# Side-chain edits in an antibody Fv directed at ArdA

The chemical problem at this site is to complement a patch where charged, polar and hydrocarbon groups lie close together. Two helical stretches and the short loop between them present all three, and a binder has to cover the nonpolar surface without leaving buried polar groups short of partners. The target is the antirestriction protein ArdA from Leuconostoc, possibly a single domain of it. All structures and outcomes here are computed, and none is measured.

Target sequence: MIKFSEIKIFVGAVNVPSLGQWFTLPVSPNRVTQVLTEKGAIGSGTGNEEIIISDYEAPFKIDPYESIVKLNNMVESAKRAVENGVDEQTLADLYSHG

Starting Fv: VH: DVQLQESGPSLVKPSQTLSLTCSVTGDSVTNNYWSWIRKFPGNRLEYMGYVDKDGSTYYNPSLKSRISITRDTSKNQYYLDLNSVTTEDTATYYCANNNPGYWGQGTLVTVSA VL: DIVLTQSPATLSVTPGNSVSLSCRASQSVDIFLHWYQQKSHESPRLLIKFISIRVSGIPSRFSGSGSGTDFTLSINSVETEDFGMYFCQQLLDVPTTFGGGTKLEIK

Predicted structure:
Amino acid sequence: MIKFSEIKIFVGAVNVPSLGQWFTLPVSPNRVTQVLTEKGAIGSGTGNEEIIISDYEAPFKIDPYESIVKLNNMVESAKRAVENGVDEQTLADLYSHG
Amino acid sequence: DVQLQESGPSLVKPSQTLSLTCSVTGDSVTNNYWSWIRKFPGNRLEYMGYVDKDGSTYYNPSLKSRISITRDTSKNQYYLDLNSVTTEDTATYYCANNNPGYWGQGTLVTVSA
Amino acid sequence: DIVLTQSPATLSVTPGNSVSLSCRASQSVDIFLHWYQQKSHESPRLLIKFISIRVSGIPSRFSGSGSGTDFTLSINSVETEDFGMYFCQQLLDVPTTFGGGTKLEIK
């Protein structure tokens, strides 16, 4: 099972989803924007500001248009709960079904 | 089914160490998080700490210098030691697993001169 | 510490009627809230985990709801075996904490 501390997302531009980078969660949305801008995937007169999560390594399904802020919060809360003795597999199963 | 049973003294003198045993059946102490929780007079519950699947421990900061939780995998038991007790440690002590939430019957420990 | 405030402290009900028990947290506990039942001379029993998920074997008359800081345990058509204490527990932050409990008693 992929641990909540090991969750990664591949974020790319909507129009070229393979042009992007892997990020380990949590990651600042500003950092994601900065990296994709530096790669020429978004911005710079293209008019393309939209990003997509085109791949991931996680113990639950991630929607391609899911909010990075919401994912960060969920991952941080899950990691804290696991430290409190919540079973990591049980929590992963909960997120997988919901 | 998982069953937990507390055992140990019902009376402990102030300044001594309170020592309790939890005997586990129906699961291994290496398979889950195994906890101690106490209920004070007046129904206030306090989470004391746990031992994890790999033997790592967590202790409530309010008890950190006084508490030790250990286990014996060959006996399928885990233990609470609470040092330097006072009358404020009088409570019903429960062993429990946190997932899926089985609790022992509890044992009342009175701290009194 | 995250404080959980349960209300009412005592709730008197005639069997067959429905009740709601409140648990309010001093700050968000996200989904990490459990409900326990403890009958006289028995150990606590986990009823509901993660706000709303009934533990296997718990009757469907028990349900949980709420979000963030405001949570409710509902019992539809209370039965005589339901009388006792009910506690909420948060598992988001160390130390994990419990509410002060609600006593459900016969009217």

Binder residues carry H: or L: for the heavy or light chain, and target residues have no prefix. Numbering is sequential along each chain and follows no antibody scheme.

On the target, S77, R80, A81, V82, E83 and N84 are helical, G85, V86 and D87 form the loop, and T90, L91, L94 and Y95 are helical again. In the starting model, the light chain reaches both helical stretches, while the heavy chain lies mostly around the loop. Each trial edits the running best and is compared with it.

## Trial 1: H:N99T

H:N99T, in CDR-H3, is predicted to weaken binding. The asparagine rests against D87 and T90 and hydrogen-bonds to T90. Threonine is shorter and branched near the backbone, so it may lack the reach, but the variant's placement is too uncertain to tell. The starting design remains the running best.

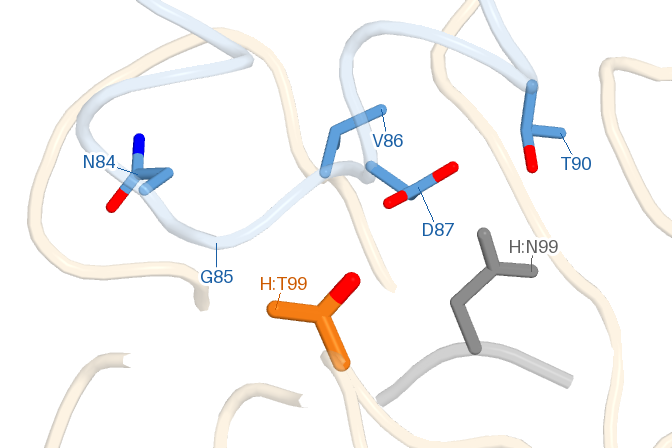
H:N99T is overlaid on the earlier pose near D87 and T90, with the old side chain gray, the new one orange and target residues blue. In every panel, a dashed line is a polar contact in that particular model; the text counts only contacts that most of the models share.

## Trial 2: L:F50M

L:F50M, in CDR-L2, is predicted to weaken binding greatly and is dropped. The phenylalanine lies against V86 and L94. Methionine is also hydrophobic, but its flexible chain may fit this surface less snugly. No reliable model of the variant complex is available to test that inference.

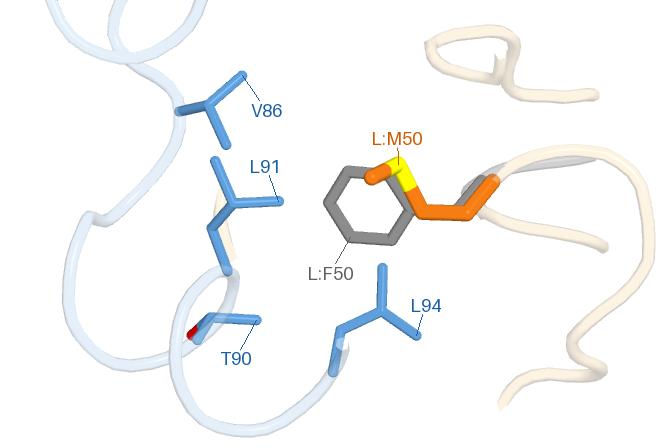
L:F50M is overlaid on the earlier pose beside V86, T90, L91 and L94.

## Trial 3: L:D93L

Weaker binding is predicted for L:D93L, in CDR-L3, and the aspartate stays. It forms a salt bridge with R80, and its backbone hydrogen-bonds to N84. The variant cannot be placed with confidence, but a leucine side chain offers arginine no polar partner, which is a plausible cost.

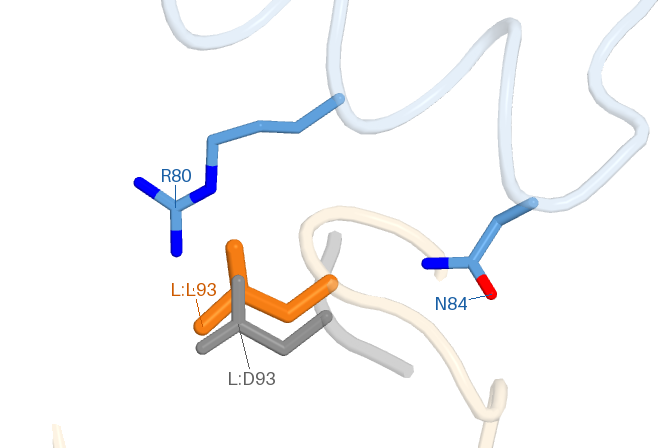
L:D93L is overlaid on the earlier pose near R80 and N84.

## Trial 4: L:T96Y

L:T96Y, also in CDR-L3, is predicted to weaken binding and is set aside. The threonine only grazes N84. A much larger aromatic ring may crowd the target or neighboring binder residues, although the variant's position is too uncertain to establish a clash.

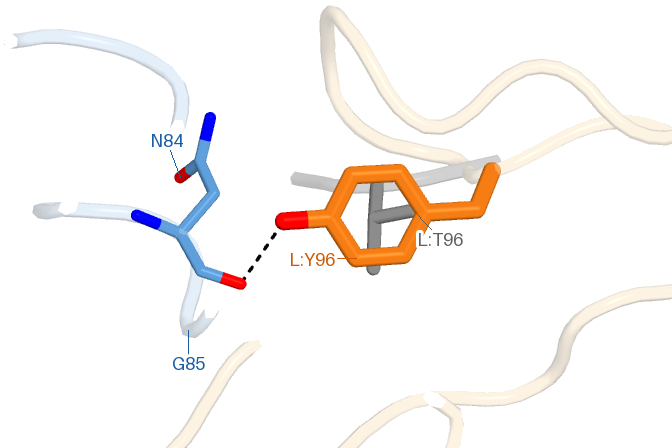
L:T96Y is shown with N84 and G85.

## Trial 5: L:L91F

With L:L91F, in CDR-L3, the prediction is for weaker binding, so leucine is retained. Its side chain meets V86 while its backbone hydrogen-bonds to N84. A bulkier, rigid ring could disturb both interactions, but no dependable pose emerges to show this.

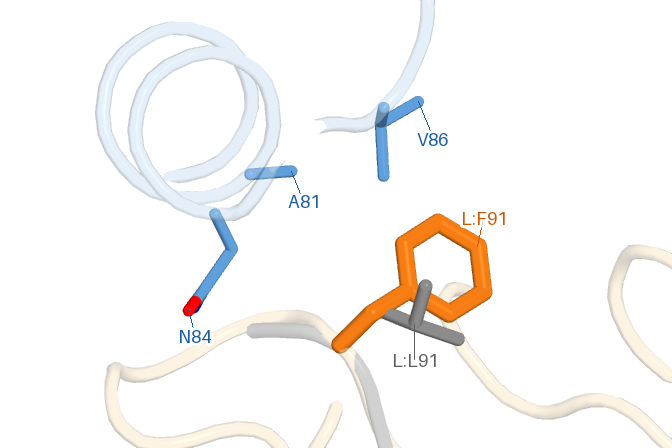
L:L91F is overlaid on the earlier pose near A81, N84 and V86.

## Trial 6: L:V94K

L:V94K, in CDR-L3, is predicted to strengthen binding. Valine contacts only N84. Lysine keeps that contact, extends along E83 and hydrogen-bonds to the E83 backbone. Its length and its positive charge beside an acidic residue probably both help. This variant becomes the running best.

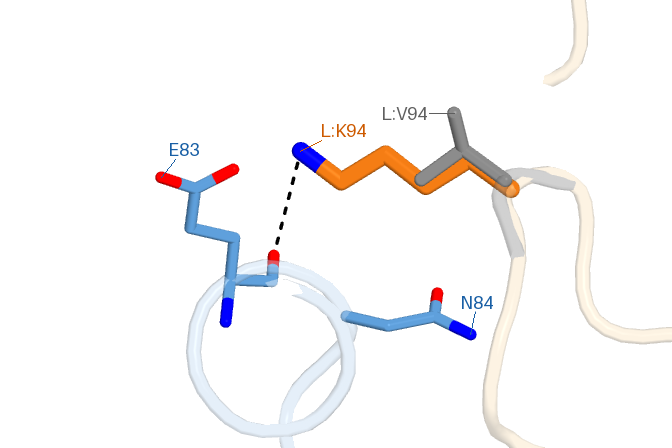
L:V94K is shown with E83 and N84.

## Trial 7: H:N99T

In the design carrying L:K94, H:N99T is predicted to weaken binding. Asparagine sits against D87, whereas threonine meets V86 instead. The backbone of L:L92 gains a hydrogen bond to N84, which apparently does not make up for leaving D87. The edit is not kept.

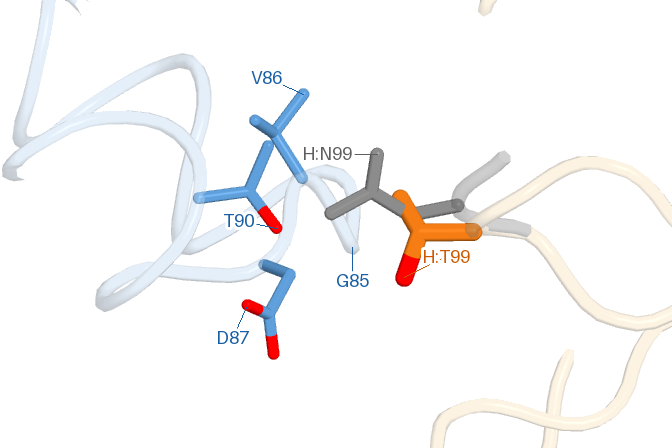
H:N99T is shown with G85, V86, D87 and T90.

## Trial 8: H:P100K

Binding is predicted to weaken with H:P100K, in CDR-H3, and proline stays. Neither residue makes a persistent target contact, and H:N99 actually gains a hydrogen bond to the G85 backbone, so the contacts do not explain the result. Proline restricts backbone motion and may help hold this short loop in shape.

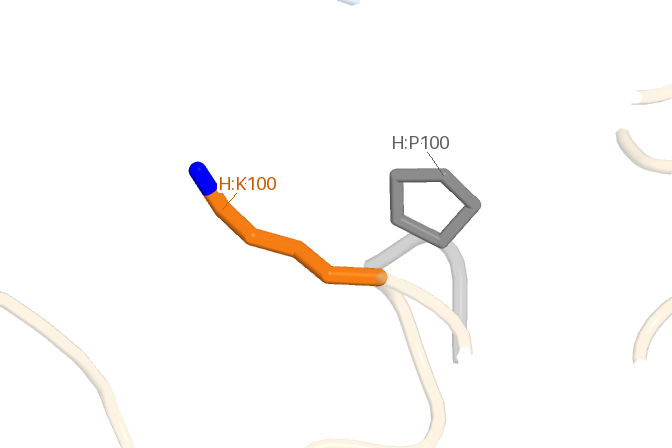
H:P100K is shown with no target residue close enough to draw.

## Trial 9: L:K94Q

L:K94Q is predicted to weaken binding. Glutamine preserves the hydrogen bond to the E83 backbone and the contact with N84, but no longer packs against E83. L:F32 gains a contact with V86. The hydrogen bond alone thus seems insufficient to account for lysine's advantage, which points to its reach or charge. Lysine is retained.

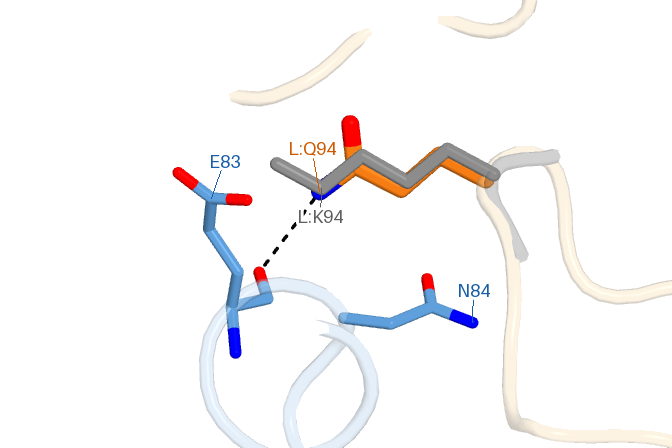
L:K94Q is shown with E83 and N84.

## Trial 10: L:D93N

L:D93N is predicted to leave binding essentially unchanged. The salt bridge with R80 becomes a hydrogen bond, and the backbone bond to N84 disappears. Set beside the leucine variant, this suggests that R80 needs a polar partner but not necessarily a charged one. The running best keeps aspartate.

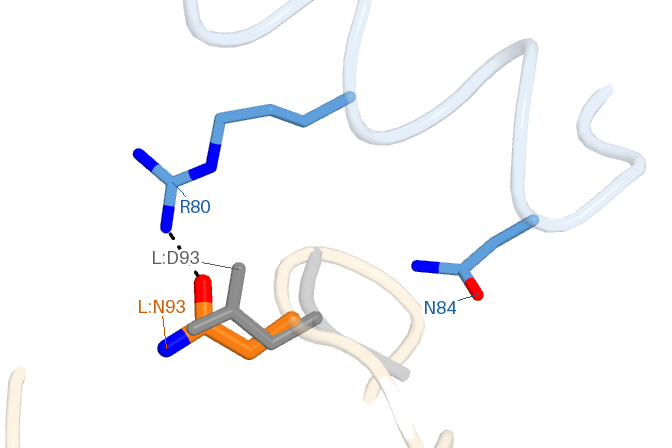
L:D93N is shown with R80 and N84.

## Trial 11: L:F50I

Stronger binding is predicted for L:F50I, which joins L:V94K in the running best. Isoleucine keeps phenylalanine's contacts with V86 and L94 and adds T90. Its compact, branched shape may suit this surface better than either a flat ring or a flexible methionine.

Contacts also shift elsewhere. H:Y50 trades its hydrogen bond to the E83 backbone for packing against that residue, H:N98 takes up a bond to the same backbone, and H:N99 bonds to D87. Meanwhile H:Y33 leaves G85, and L:D30 loses its bond to S77. The benefit may therefore come partly from a reseating of the whole Fv.

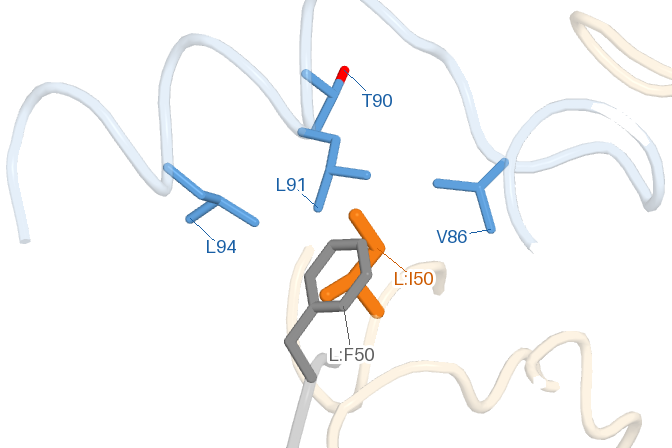
L:F50I is shown with V86, T90, L91 and L94.

## Trial 12: L:F32N

L:F32N, in CDR-L1, is predicted to weaken binding sharply and is discarded. The phenylalanine ring covers A81 and L91, spanning the two helical stretches. A small polar amide would probably leave that hydrophobic surface poorly covered, though the variant has no trustworthy pose.

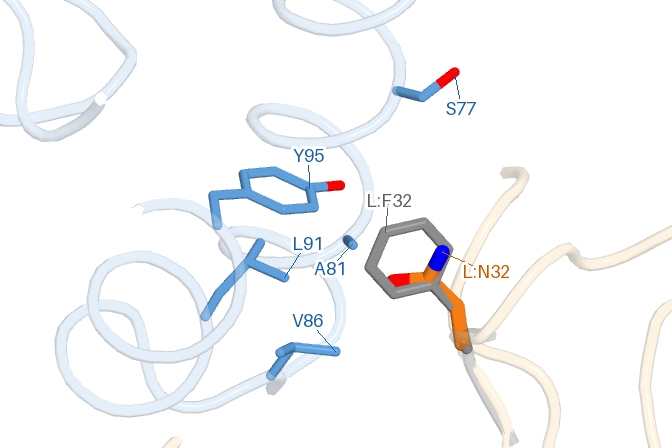
L:F32N is overlaid on the earlier pose among S77, A81, V86, L91 and Y95.

## Trial 13: L:F32I

L:F32I is likewise predicted to weaken binding greatly, and phenylalanine stays. Again the variant cannot be placed reliably. Because isoleucine is nonpolar, hydrophobicity alone appears inadequate here. Both replacements suggest that the size or flat face of the ring matters against A81 and L91.

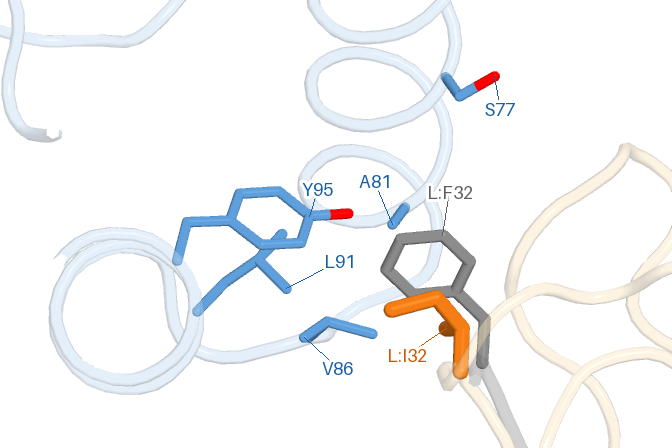
L:F32I is shown with S77, A81, V86, L91 and Y95.

## Trial 14: H:N99T

With L:I50 present, H:N99T is predicted to make little difference to binding. Asparagine packs against D87 and hydrogen-bonds to it, while threonine merely brushes G85 and D87. H:Y50 also loses its packing with E83, and L:I50 with T90. The contacts do not explain why these losses are tolerated. The running best is unchanged.

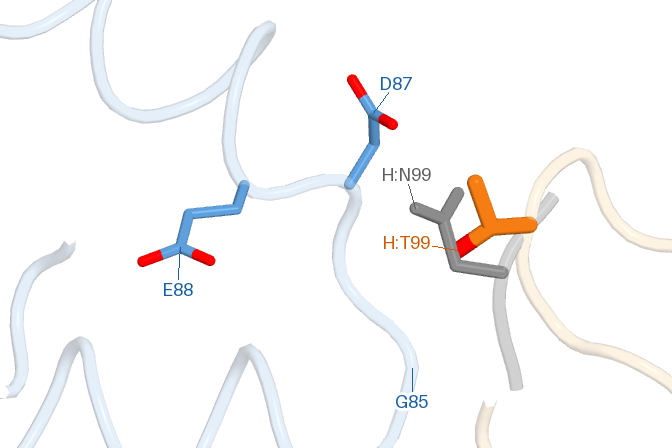
H:N99T is shown with G85, D87 and E88.

## Trial 15: L:D93N

No appreciable change in binding is predicted for L:D93N in this background either. Asparagine again replaces the R80 salt bridge with a hydrogen bond, this time keeping the backbone bond to N84. Elsewhere, H:N98 loses its bond to the E83 backbone, H:N99 its packing with D87, and L:I50 its contact with T90. The charge again looks dispensable, but the edit is not carried forward.

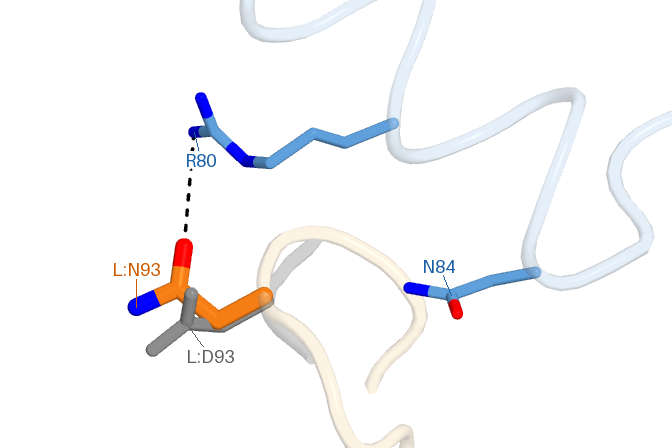
L:D93N is shown with R80 and N84.

## Trial 16: H:N98M

H:N98M, in CDR-H3, is predicted to strengthen binding and enters the running best. Asparagine hydrogen-bonds to the E83 backbone and lies against G85, whereas methionine only skims N84 and G85. H:N99 gains packing with G85, but L:K49 loses a hydrogen bond to T90, and L:I50 its contact there. These changes offer no clear explanation. Methionine may support the loop's shape or be cheaper to bury than an amide.

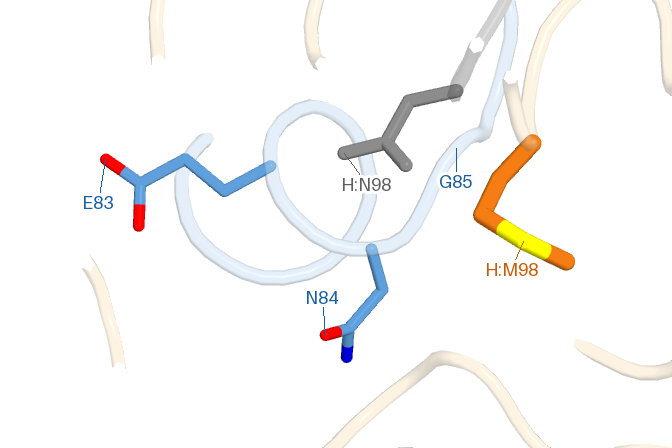
H:N98M is shown with E83, N84 and G85.

## Trial 17: H:N99T

Next to H:M98, H:N99T is predicted to weaken binding, and asparagine is retained. It packs against G85 and D87 and hydrogen-bonds to D87. Threonine still touches D87 but bonds to the G85 backbone instead, while L:K49 regains its bond to T90. The longer amide may suit D87 better, although the neutral result in trial 14 shows that its advantage depends on context.

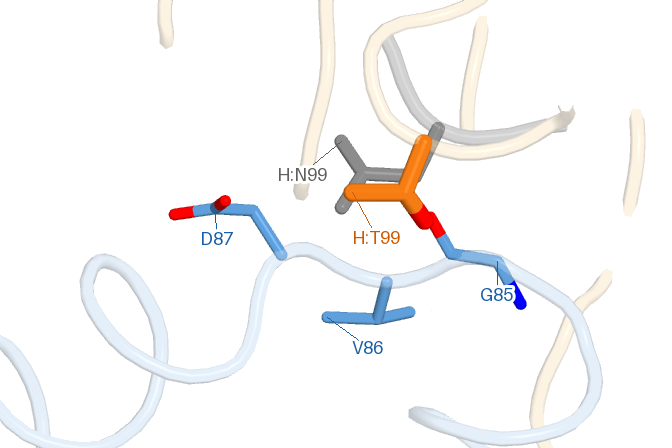
H:N99T is shown with G85, V86 and D87.

## Trial 18: H:Y33S

H:Y33S, in CDR-H1, is predicted to leave binding about the same. Tyrosine rests on E83, and serine makes no lasting target contact. The ring therefore seems to contribute little, perhaps because H:Y50 and L:K94 also cover E83. The edit is not adopted.

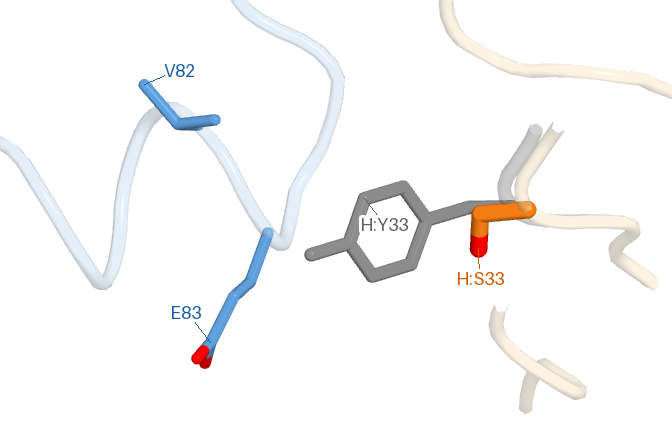
H:Y33S is shown with V82 and E83.

## Final design: L:V94K+L:F50I+H:N98M

The best design overall carries L:V94K+L:F50I+H:N98M and is predicted to bind far more strongly than the start. Its interface is modelled with confidence, and in this model L:K94 forms a salt bridge with E83.

Final Fv: VH: DVQLQESGPSLVKPSQTLSLTCSVTGDSVTNNYWSWIRKFPGNRLEYMGYVDKDGSTYYNPSLKSRISITRDTSKNQYYLDLNSVTTEDTATYYCANMNPGYWGQGTLVTVSA VL: DIVLTQSPATLSVTPGNSVSLSCRASQSVDIFLHWYQQKSHESPRLLIKIISIRVSGIPSRFSGSGSGTDFTLSINSVETEDFGMYFCQQLLDKPTTFGGGTKLEIK

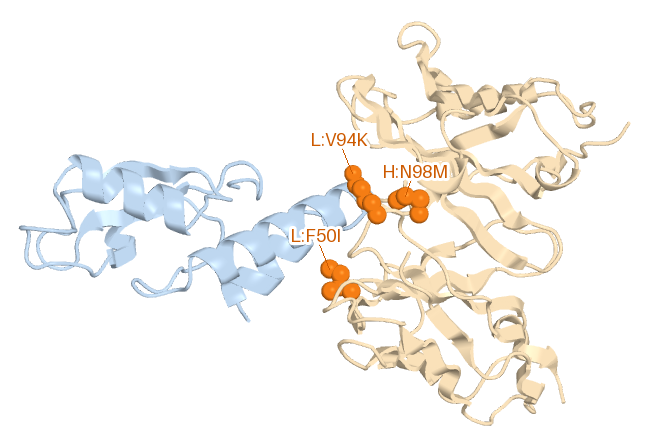
The final complex is shown with the target pale blue, the binder pale orange and the side chains that differ from the start as orange spheres.

## What the predictions favor at this site

The light chain carries most of the modelled interface. On the hydrophobic surface, the predictions favor an aromatic ring at L:32 over A81 and L91, a compact branched isoleucine at L:50 against V86 and L94, and leucine at L:91 beside V86. Along the polar face, they favor aspartate or asparagine at L:93 for R80 and a long, positively charged lysine at L:94 for E83, with the CDR-L3 backbone hydrogen-bonding to N84.

In the heavy chain, the preferred CDR-H3 has methionine at H:98, asparagine at H:99 facing D87, and proline at H:100, even though the methionine and proline make little or no target contact. The ring at H:33 appears optional.

The predictions argue against asparagine or isoleucine at L:32, methionine at L:50, aromatic bulk at L:91 or L:96, leucine at L:93, glutamine at L:94, lysine at H:100 and, in most backgrounds, threonine at H:99. Side chains of the same chemical class are not interchangeable here, and the favored ones appear to match the local shape as well as its polarity.